Designing a nanobody against a DUF1801 protein

The target is a DUF1801 domain-containing protein from the Terrabacteria group, possibly a single domain of it. Its site combines strands and loops with part of a helix, presenting aromatic rings beside positively charged side chains. The binder is a nanobody of 119 residues, numbered sequentially along the chain.

Target sequence: MSTNTDSGPRPEQFQELIARFDPRVGEFAVEARALILDVMPRAVELVWPNQGTASYGTGPRKMSEHFCYLSLFPRYLRLGFYYGTELPDPEHLLIDGGGKLMRSMKITNTDQLHRPAVRTLIELATTHRVPPLPRG

Starting nanobody: EVQLLESGGGLVQPGGSLRLSCAASGRTFGIISMAWFRQAPGKERELVSEIDNFGDTSYADSVKGRFTISRDNSKNTLYLQMNSLKPEDTAVYYCNASKLAGGKLYEYWGQGTLVTVSS

In silico complex, binder last:
Amino acid sequence: MSTNTDSGPRPEQFQELIARFDPRVGEFAVEARALILDVMPRAVELVWPNQGTASYGTGPRKMSEHFCYLSLFPRYLRLGFYYGTELPDPEHLLIDGGGKLMRSMKITNTDQLHRPAVRTLIELATTHRVPPLPRG
Amino acid sequence: EVQLLESGGGLVQPGGSLRLSCAASGRTFGIISMAWFRQAPGKERELVSEIDNFGDTSYADSVKGRFTISRDNSKNTLYLQMNSLKPEDTAVYYCNASKLAGGKLYEYWGQGTLVTVSS
Repeated sequence: MSTNTDSGPRPEQFQELIARFDPRVGEFAVEARALILDVMPRAVELVWPNQGTASYGTGPRKMSEHFCYLSLFPRYLRLGFYYGTELPDPEHLLIDGGGKLMRSMKITNTDQLHRPAVRTLIELATTHRVPPLPRG
Repeated sequence: EVQLLESGGGLVQPGGSLRLSCAASGRTFGIISMAWFRQAPGKERELVSEIDNFGDTSYADSVKGRFTISRDNSKNTLYLQMNSLKPEDTAVYYCNASKLAGGKLYEYWGQGTLVTVSS
């Protein structure tokens, strides 16, 4: 039974992750991360450098406690939602990623992150199928 | 390392179709996206189409509606279906893969396959 090995990010791993990609994609990731942390300042961040991904949740268990993720690619960033098929998306921002529950959007410029609907998706995701943050 | 081998190029009349294939072999774990690029004589190499490991696709404006990228993960093979071909599509087409491994992003290129669209 796994214990403690997924208990949150080590310091600076996000910066190491983005340094591996085109600086413009890194800028998208920094802005997206700032938006996520503005919505939930105490979000747990897990970084998976070999998968190019940073994941955000209310606890250390990605599959049951995380609500969104950032995946970096050579020419763009993906902002994804683990339960994106169940989130209201009236502007049709999310594209089918091939899974039954996961959906994501492709970020090719920072103006996309400034759309109010993106913040709304993140806000809705923070309380959808994930437990609340533990008491401080 | 990753090796990419393209096939399916050739001579075709305007309006015709071709299907390009790119077989990936070697250490393919960690590939996060694959793409088709092309380079016409006297021009810079350009991105034609891309598919990522989530299955999402993108296309250059000049080929949208005519070209379709797809991937068969069981065969580690990337495809480009090219319909309604035009003389402007004449180019060497290159397969590209991007891989994350060992804390670095690596790109791999095939040797290219020539597509000629001429009457």

All structures and binding effects here come from computation rather than measurement. At the start, the binder's CDR1 and CDR2 loops meet the target's Phe73, while acidic CDR2 residues pair with the target's Arg75, Arg78 and Lys106. CDR3 reaches the target's Arg20, Phe21, Asn50, Gln51 and Pro74. Each design mutates the running best, initially this nanobody, and is compared with it.

What happens with Asp56→Trp, Leu100→Val and Leu105→Glu? The calculation strongly disfavors them and finds no reliable binding arrangement. Asp56 formed salt bridges with the target's Arg78 and Lys106, and both leucines lay against the target's Phe21. Putting a charge beside that ring may be costly, but the three effects cannot be separated.

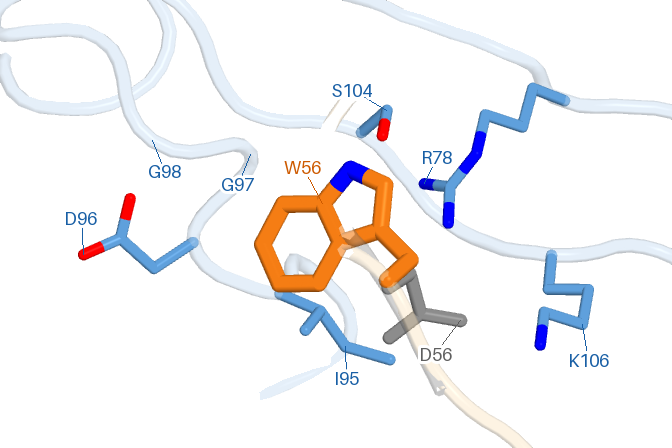
Asp56→Trp, overlaid on the earlier pose near target Arg78 and Lys106, with the old side chain gray, the new one orange and target residues blue. Only one of the repeated predictions is pictured each time, with dashes for its possible hydrogen bonds; the text goes by what most predictions agree on, which may be fewer bonds.

How do Asp56→Tyr, Ser58→His and Leu100→Ser fare? They are heavily disfavored, with no dependable pose. Ser58 only grazed the target's Lys106, but the other two mutations remove an acid and a hydrophobic contact, either of which could matter.

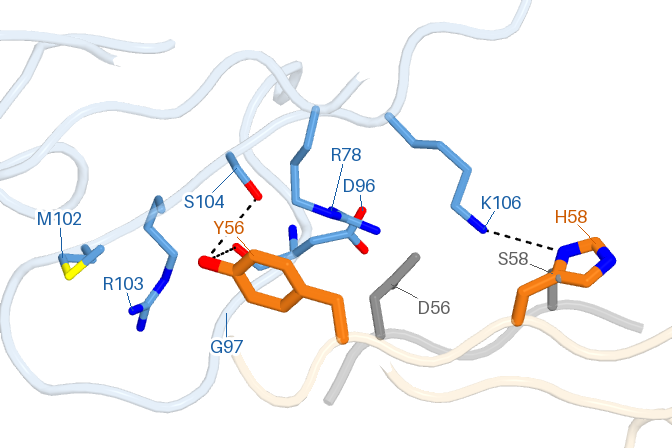
Asp56→Tyr and Ser58→His near target Arg78 and Lys106.

What about Asn53→Phe, Thr57→Tyr and Leu105→Tyr? This design is strongly disfavored and cannot be placed with confidence. The original residues met the target's Phe73, Lys106 (faintly) and Phe21, respectively. Aromatic rings can stack, but three new ones may need more room than exists.

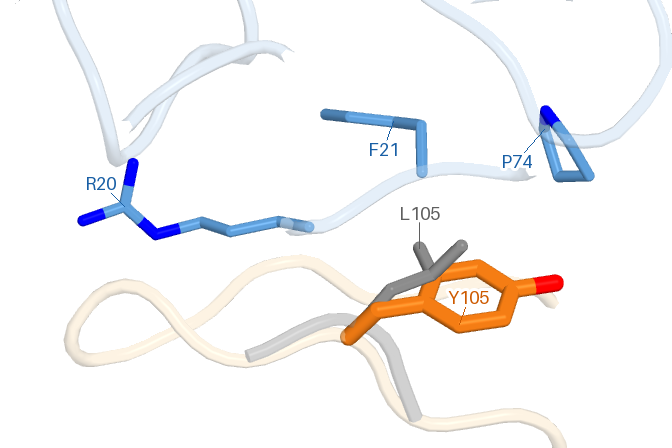
Leu105→Tyr near target Arg20, Phe21 and Pro74.

And Asp56→Tyr with Leu100→Phe and Gly102→Pro? The calculation disfavors them by a wide margin, leaving the pose uncertain. Two contacting residues grow, while proline stiffens CDR3 where it brushed the target's Asn50. No one mutation can be blamed.

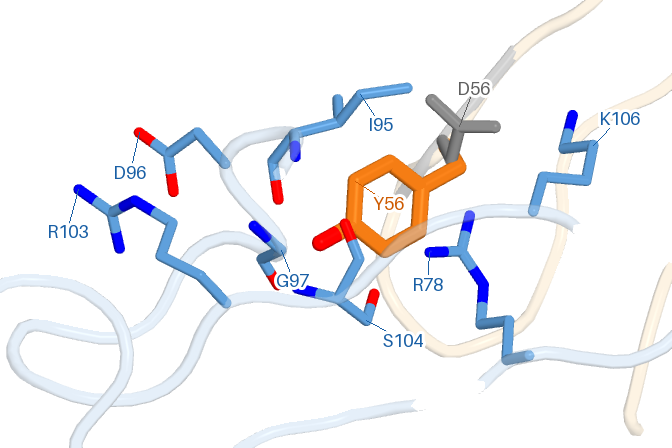
Asp56→Tyr, overlaid on the earlier pose near target Arg78, Asp96 and Lys106.

What does Leu100→Gln do alone? It is strongly disfavored, and no trustworthy complex emerges. This CDR3 leucine rested against the target's Phe21, Asn50 and Gln51. Glutamine is similar in size but polar, which suggests that hydrophobic contact matters here.

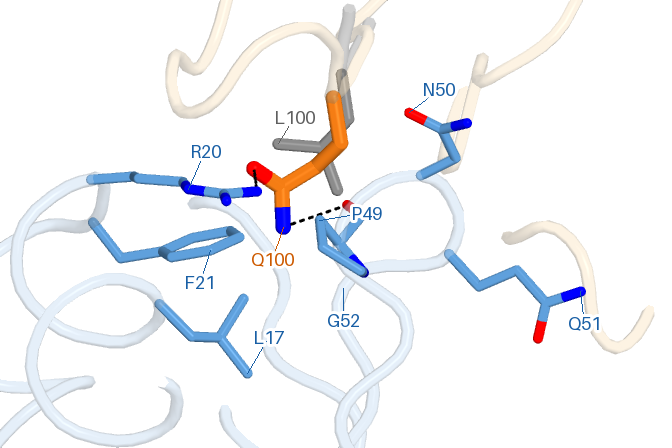
Leu100→Gln near target Phe21, Asn50 and Gln51.

How does Ser98→Arg compare? The calculation sharply disfavors it and settles on no pose. The small CDR3 serine sat against the target's Pro74, and a long cation might be unwelcome so near the target's Arg75.

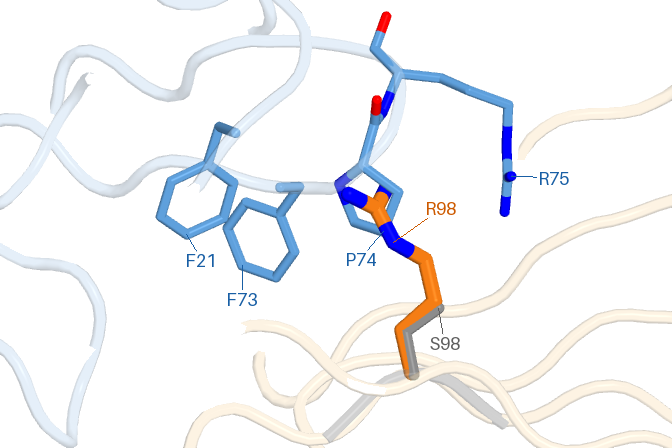
Ser98→Arg, overlaid on the earlier pose near target Pro74 and Arg75.

What of the uncharged Ser98→Leu? It too is strongly disfavored, without a credible pose. Leucine could in principle suit the nonpolar ring of the target's Pro74, so charge cannot be the whole difficulty at this position.

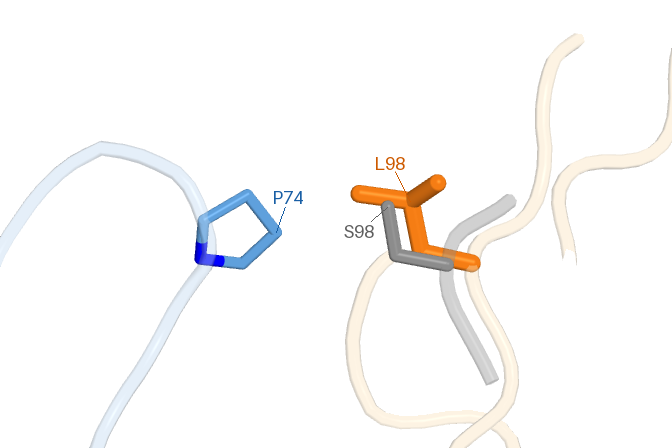
Ser98→Leu beside target Pro74.

Where do Asn53→Tyr, Asp56→Leu and Ser58→Phe lead? They are heavily disfavored, and the placement is unresolved. Three small polar CDR2 residues facing the target's Phe73, Arg78 and Lys106 become bulkier and greasier, plausibly a poor match for a partly charged surface.

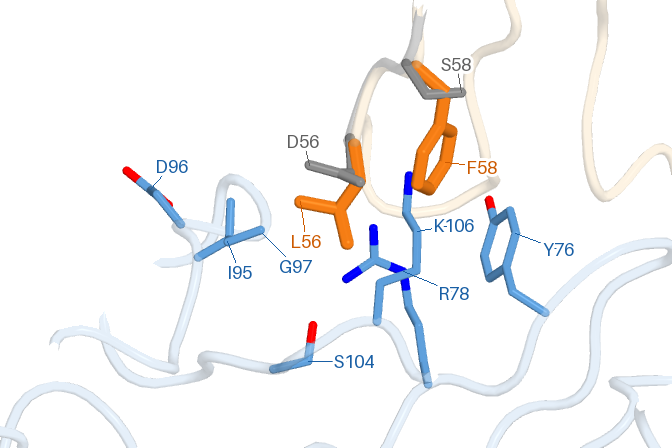
Asp56→Leu and Ser58→Phe, overlaid on the earlier pose near target Arg78 and Lys106.

What happens with Ser98→Trp? The calculation disfavors it, though less severely than arginine or leucine. Tryptophan keeps the contact with the target's Pro74 and adds no new partner. The contacts do not explain why the largest residue does the least harm of the three.

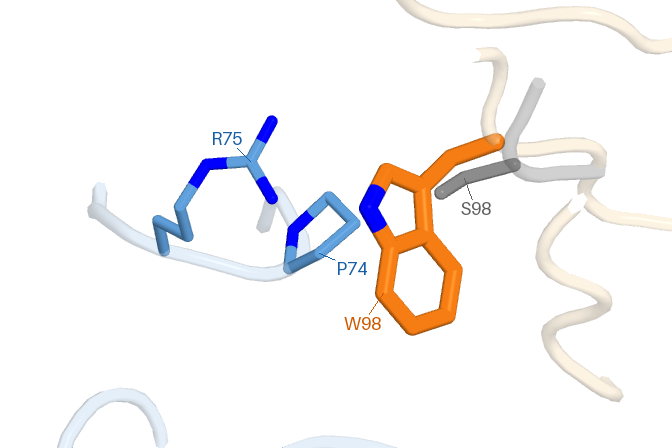
Ser98→Trp near target Pro74 and Arg75.

How is Asp52→Tyr received? It is strongly disfavored, with no clear binding mode. This CDR2 aspartate touched the target's Phe73 and Tyr76, hydrogen-bonded to Tyr76 and formed a salt bridge with Arg78. A large neutral ring probably cannot reproduce that network.

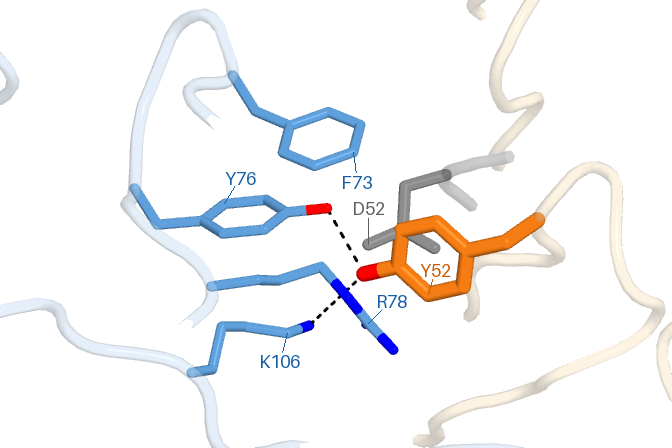
Asp52→Tyr near target Phe73, Tyr76 and Arg78.

What does Asp56→Ser do? The calculation favors it, and it becomes the running best. Salt bridges to the target's Arg78 and Lys106 give way to a hydrogen bond with Lys106, and the binder's Gly102 gains a backbone hydrogen bond to the target's Asn50. The charge is evidently dispensable, perhaps because a small hydroxyl satisfies the lysine with less cost in shedding water.

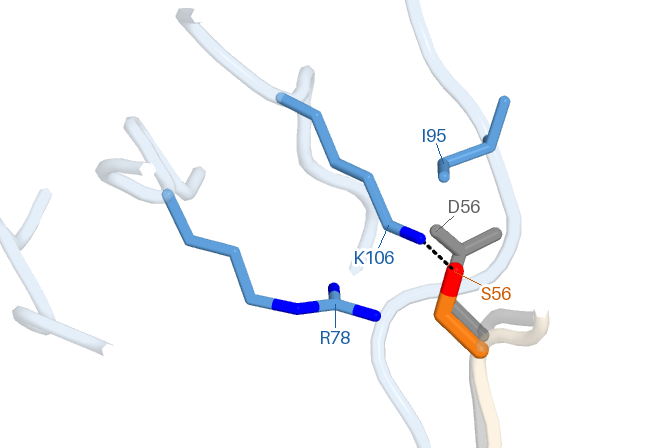
Asp56→Ser near target Arg78, Ile95 and Lys106.

With Ser56 in place, what about Asp52→Glu? It is strongly disfavored. Glutamate keeps the bonds to the target's Tyr76 and Arg78, and the binder's Ile32, Ser33 and Ser58 even gain contacts. However, the binder's Asn53 and Phe54 both leave the target's Phe73, and Phe54 also leaves Arg78. One extra methylene seems enough to unseat the loop.

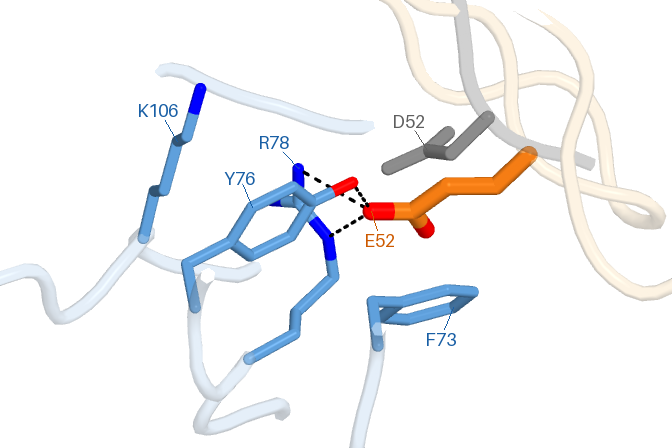
Asp52→Glu near target Phe73, Tyr76 and Arg78.

How do Ser56→Ala, Asn96→Phe and Leu105→Phe fare? The calculation heavily disfavors them and offers no reliable pose. Alanine lacks the hydroxyl that bonded to the target's Lys106, while rings replace residues near the target's Arg75 and Phe21. Lost bonding or crowding could be responsible.

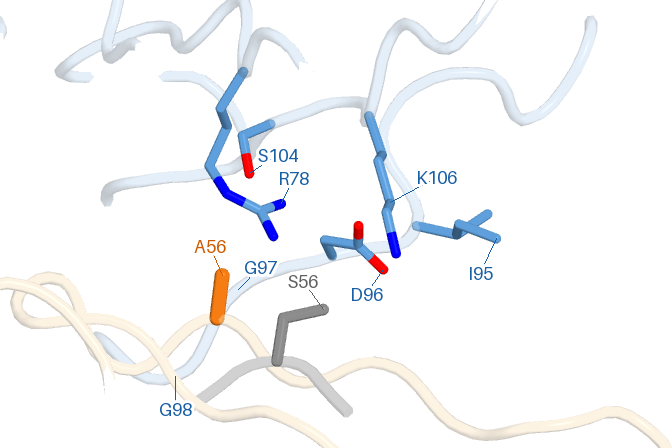
Ser56→Ala near target Arg78, Asp96 and Lys106.

What comes of Ser33→Ile, Ser98→Asn and Lys104→Arg? Together they are favored by the calculation, and all three enter the running best. In CDR1, Ser33 met only the target's Pro74, whereas isoleucine also reaches Phe73 and Tyr76. The binder's Asn98 stays against Pro74, and its Arg104, like the lysine, hardly reaches the target's Arg20. Broader hydrophobic packing is a plausible reason, though no mutation is isolated.

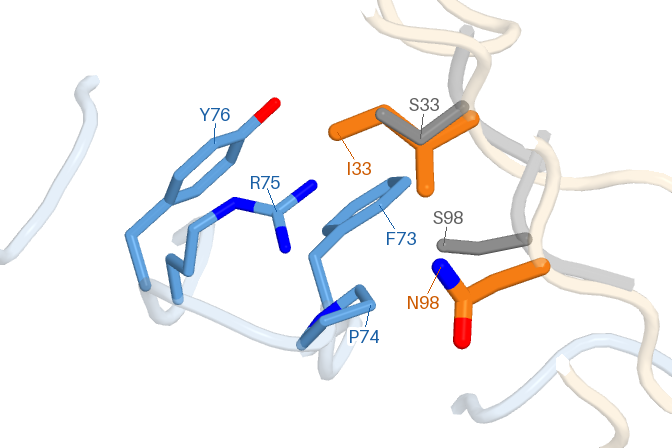
Ser33→Ile and Ser98→Asn near target Phe73, Pro74 and Tyr76.

What about Ile33→Leu, Glu50→Asp and Leu105→Ile? The set is disfavored. The binder's Asp50 keeps the salt bridge to the target's Arg75, and Ile105 touches Pro74 as well as Phe21. But Leu33 loses the target's Phe73 and Tyr76, Phe54 loses Tyr69, and Leu100 loses Phe21 and Asn50. Shape appears to matter even when chemistry is conserved.

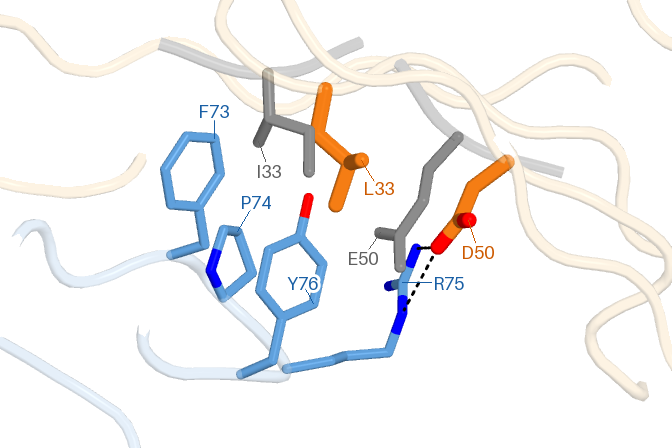
Ile33→Leu and Glu50→Asp near target Phe73, Arg75 and Tyr76.

Where do Asn96→Leu, Gly102→Pro and Leu105→Thr lead? They are disfavored by a large margin. The binder's Leu96 finds no stable partner, Pro102 touches the target's Asn50 without glycine's backbone hydrogen bond, and Thr105 only skims Arg20 and Phe21. The binder's Gly103 also loses its bond to Arg20, and Asn53 leaves Phe73. CDR3 may need both its flexibility and its hydrophobic bulk.

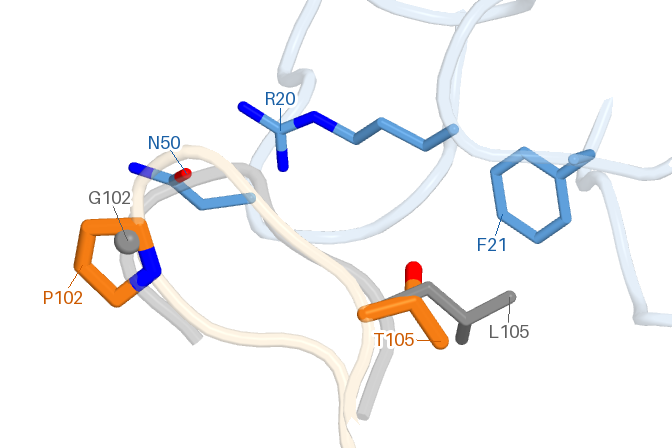
Leu105→Thr and Gly102→Pro near target Arg20, Phe21 and Asn50.

How do Asp52→Tyr, Asn53→Leu and Phe54→Tyr compare? The calculation strongly disfavors them, with no convincing pose. All three original residues touched the target's Phe73. Asp52→Tyr was already very costly alone, so little can be concluded about its companions.

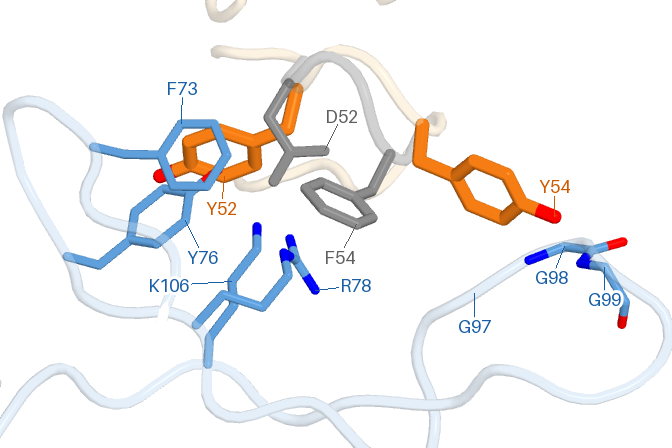
Phe54→Tyr and Asp52→Tyr, overlaid on the earlier pose near target Phe73, Tyr76 and Arg78.

What does Glu50→Leu do? It is heavily disfavored, and the complex becomes uncertain. Leucine cannot replace this CDR2 glutamate's salt bridge with the target's Arg75, which suggests that the pairing helps hold the binder in place.

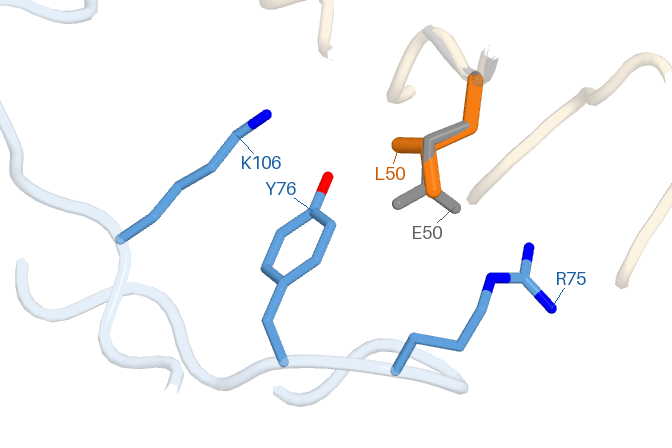
Glu50→Leu near target Arg75, Tyr76 and Lys106.

The best design overall carries Ser33→Ile, Asp56→Ser, Ser98→Asn and Lys104→Arg. The calculation favors it strongly over the start and is confident in its interface, where the binder's Ser56 hydrogen-bonds to the target's Asp96 as well as Lys106.

Final nanobody: EVQLLESGGGLVQPGGSLRLSCAASGRTFGIIIMAWFRQAPGKERELVSEIDNFGSTSYADSVKGRFTISRDNSKNTLYLQMNSLKPEDTAVYYCNANKLAGGRLYEYWGQGTLVTVSS

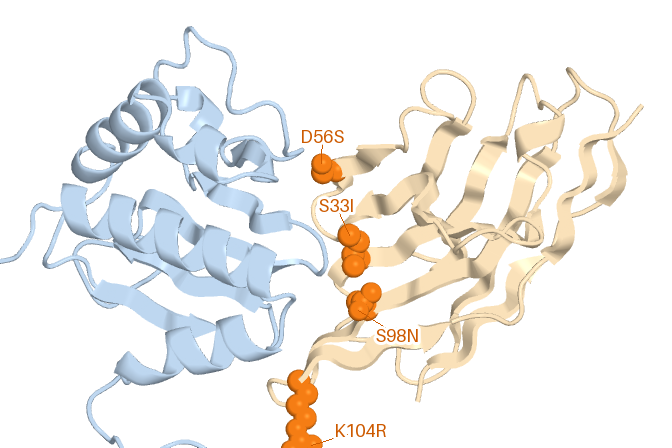
The whole final complex, with the target pale blue, the binder pale orange and side chains that differ from the start as orange spheres.

What does this target want? The predictions favor covering its Phe73, Pro74 and Tyr76 patch with the binder's Ile32, Ile33, Asn53 and Phe54, with a small polar residue at 98. They favor an acid at binder position 50 facing Arg75, specifically aspartate at 52 facing Tyr76 and Arg78, and serine at 56 facing Lys106. In CDR3, the favored designs keep leucines at 100 and 105 against the target's Phe21, and glycines at 102 and 103 for backbone bonds to Asn50 and Arg20. The predictions weigh against neutralizing position 50, enlarging 52, making 100 polar, placing a large side chain at 98, and adding several bulky residues at once.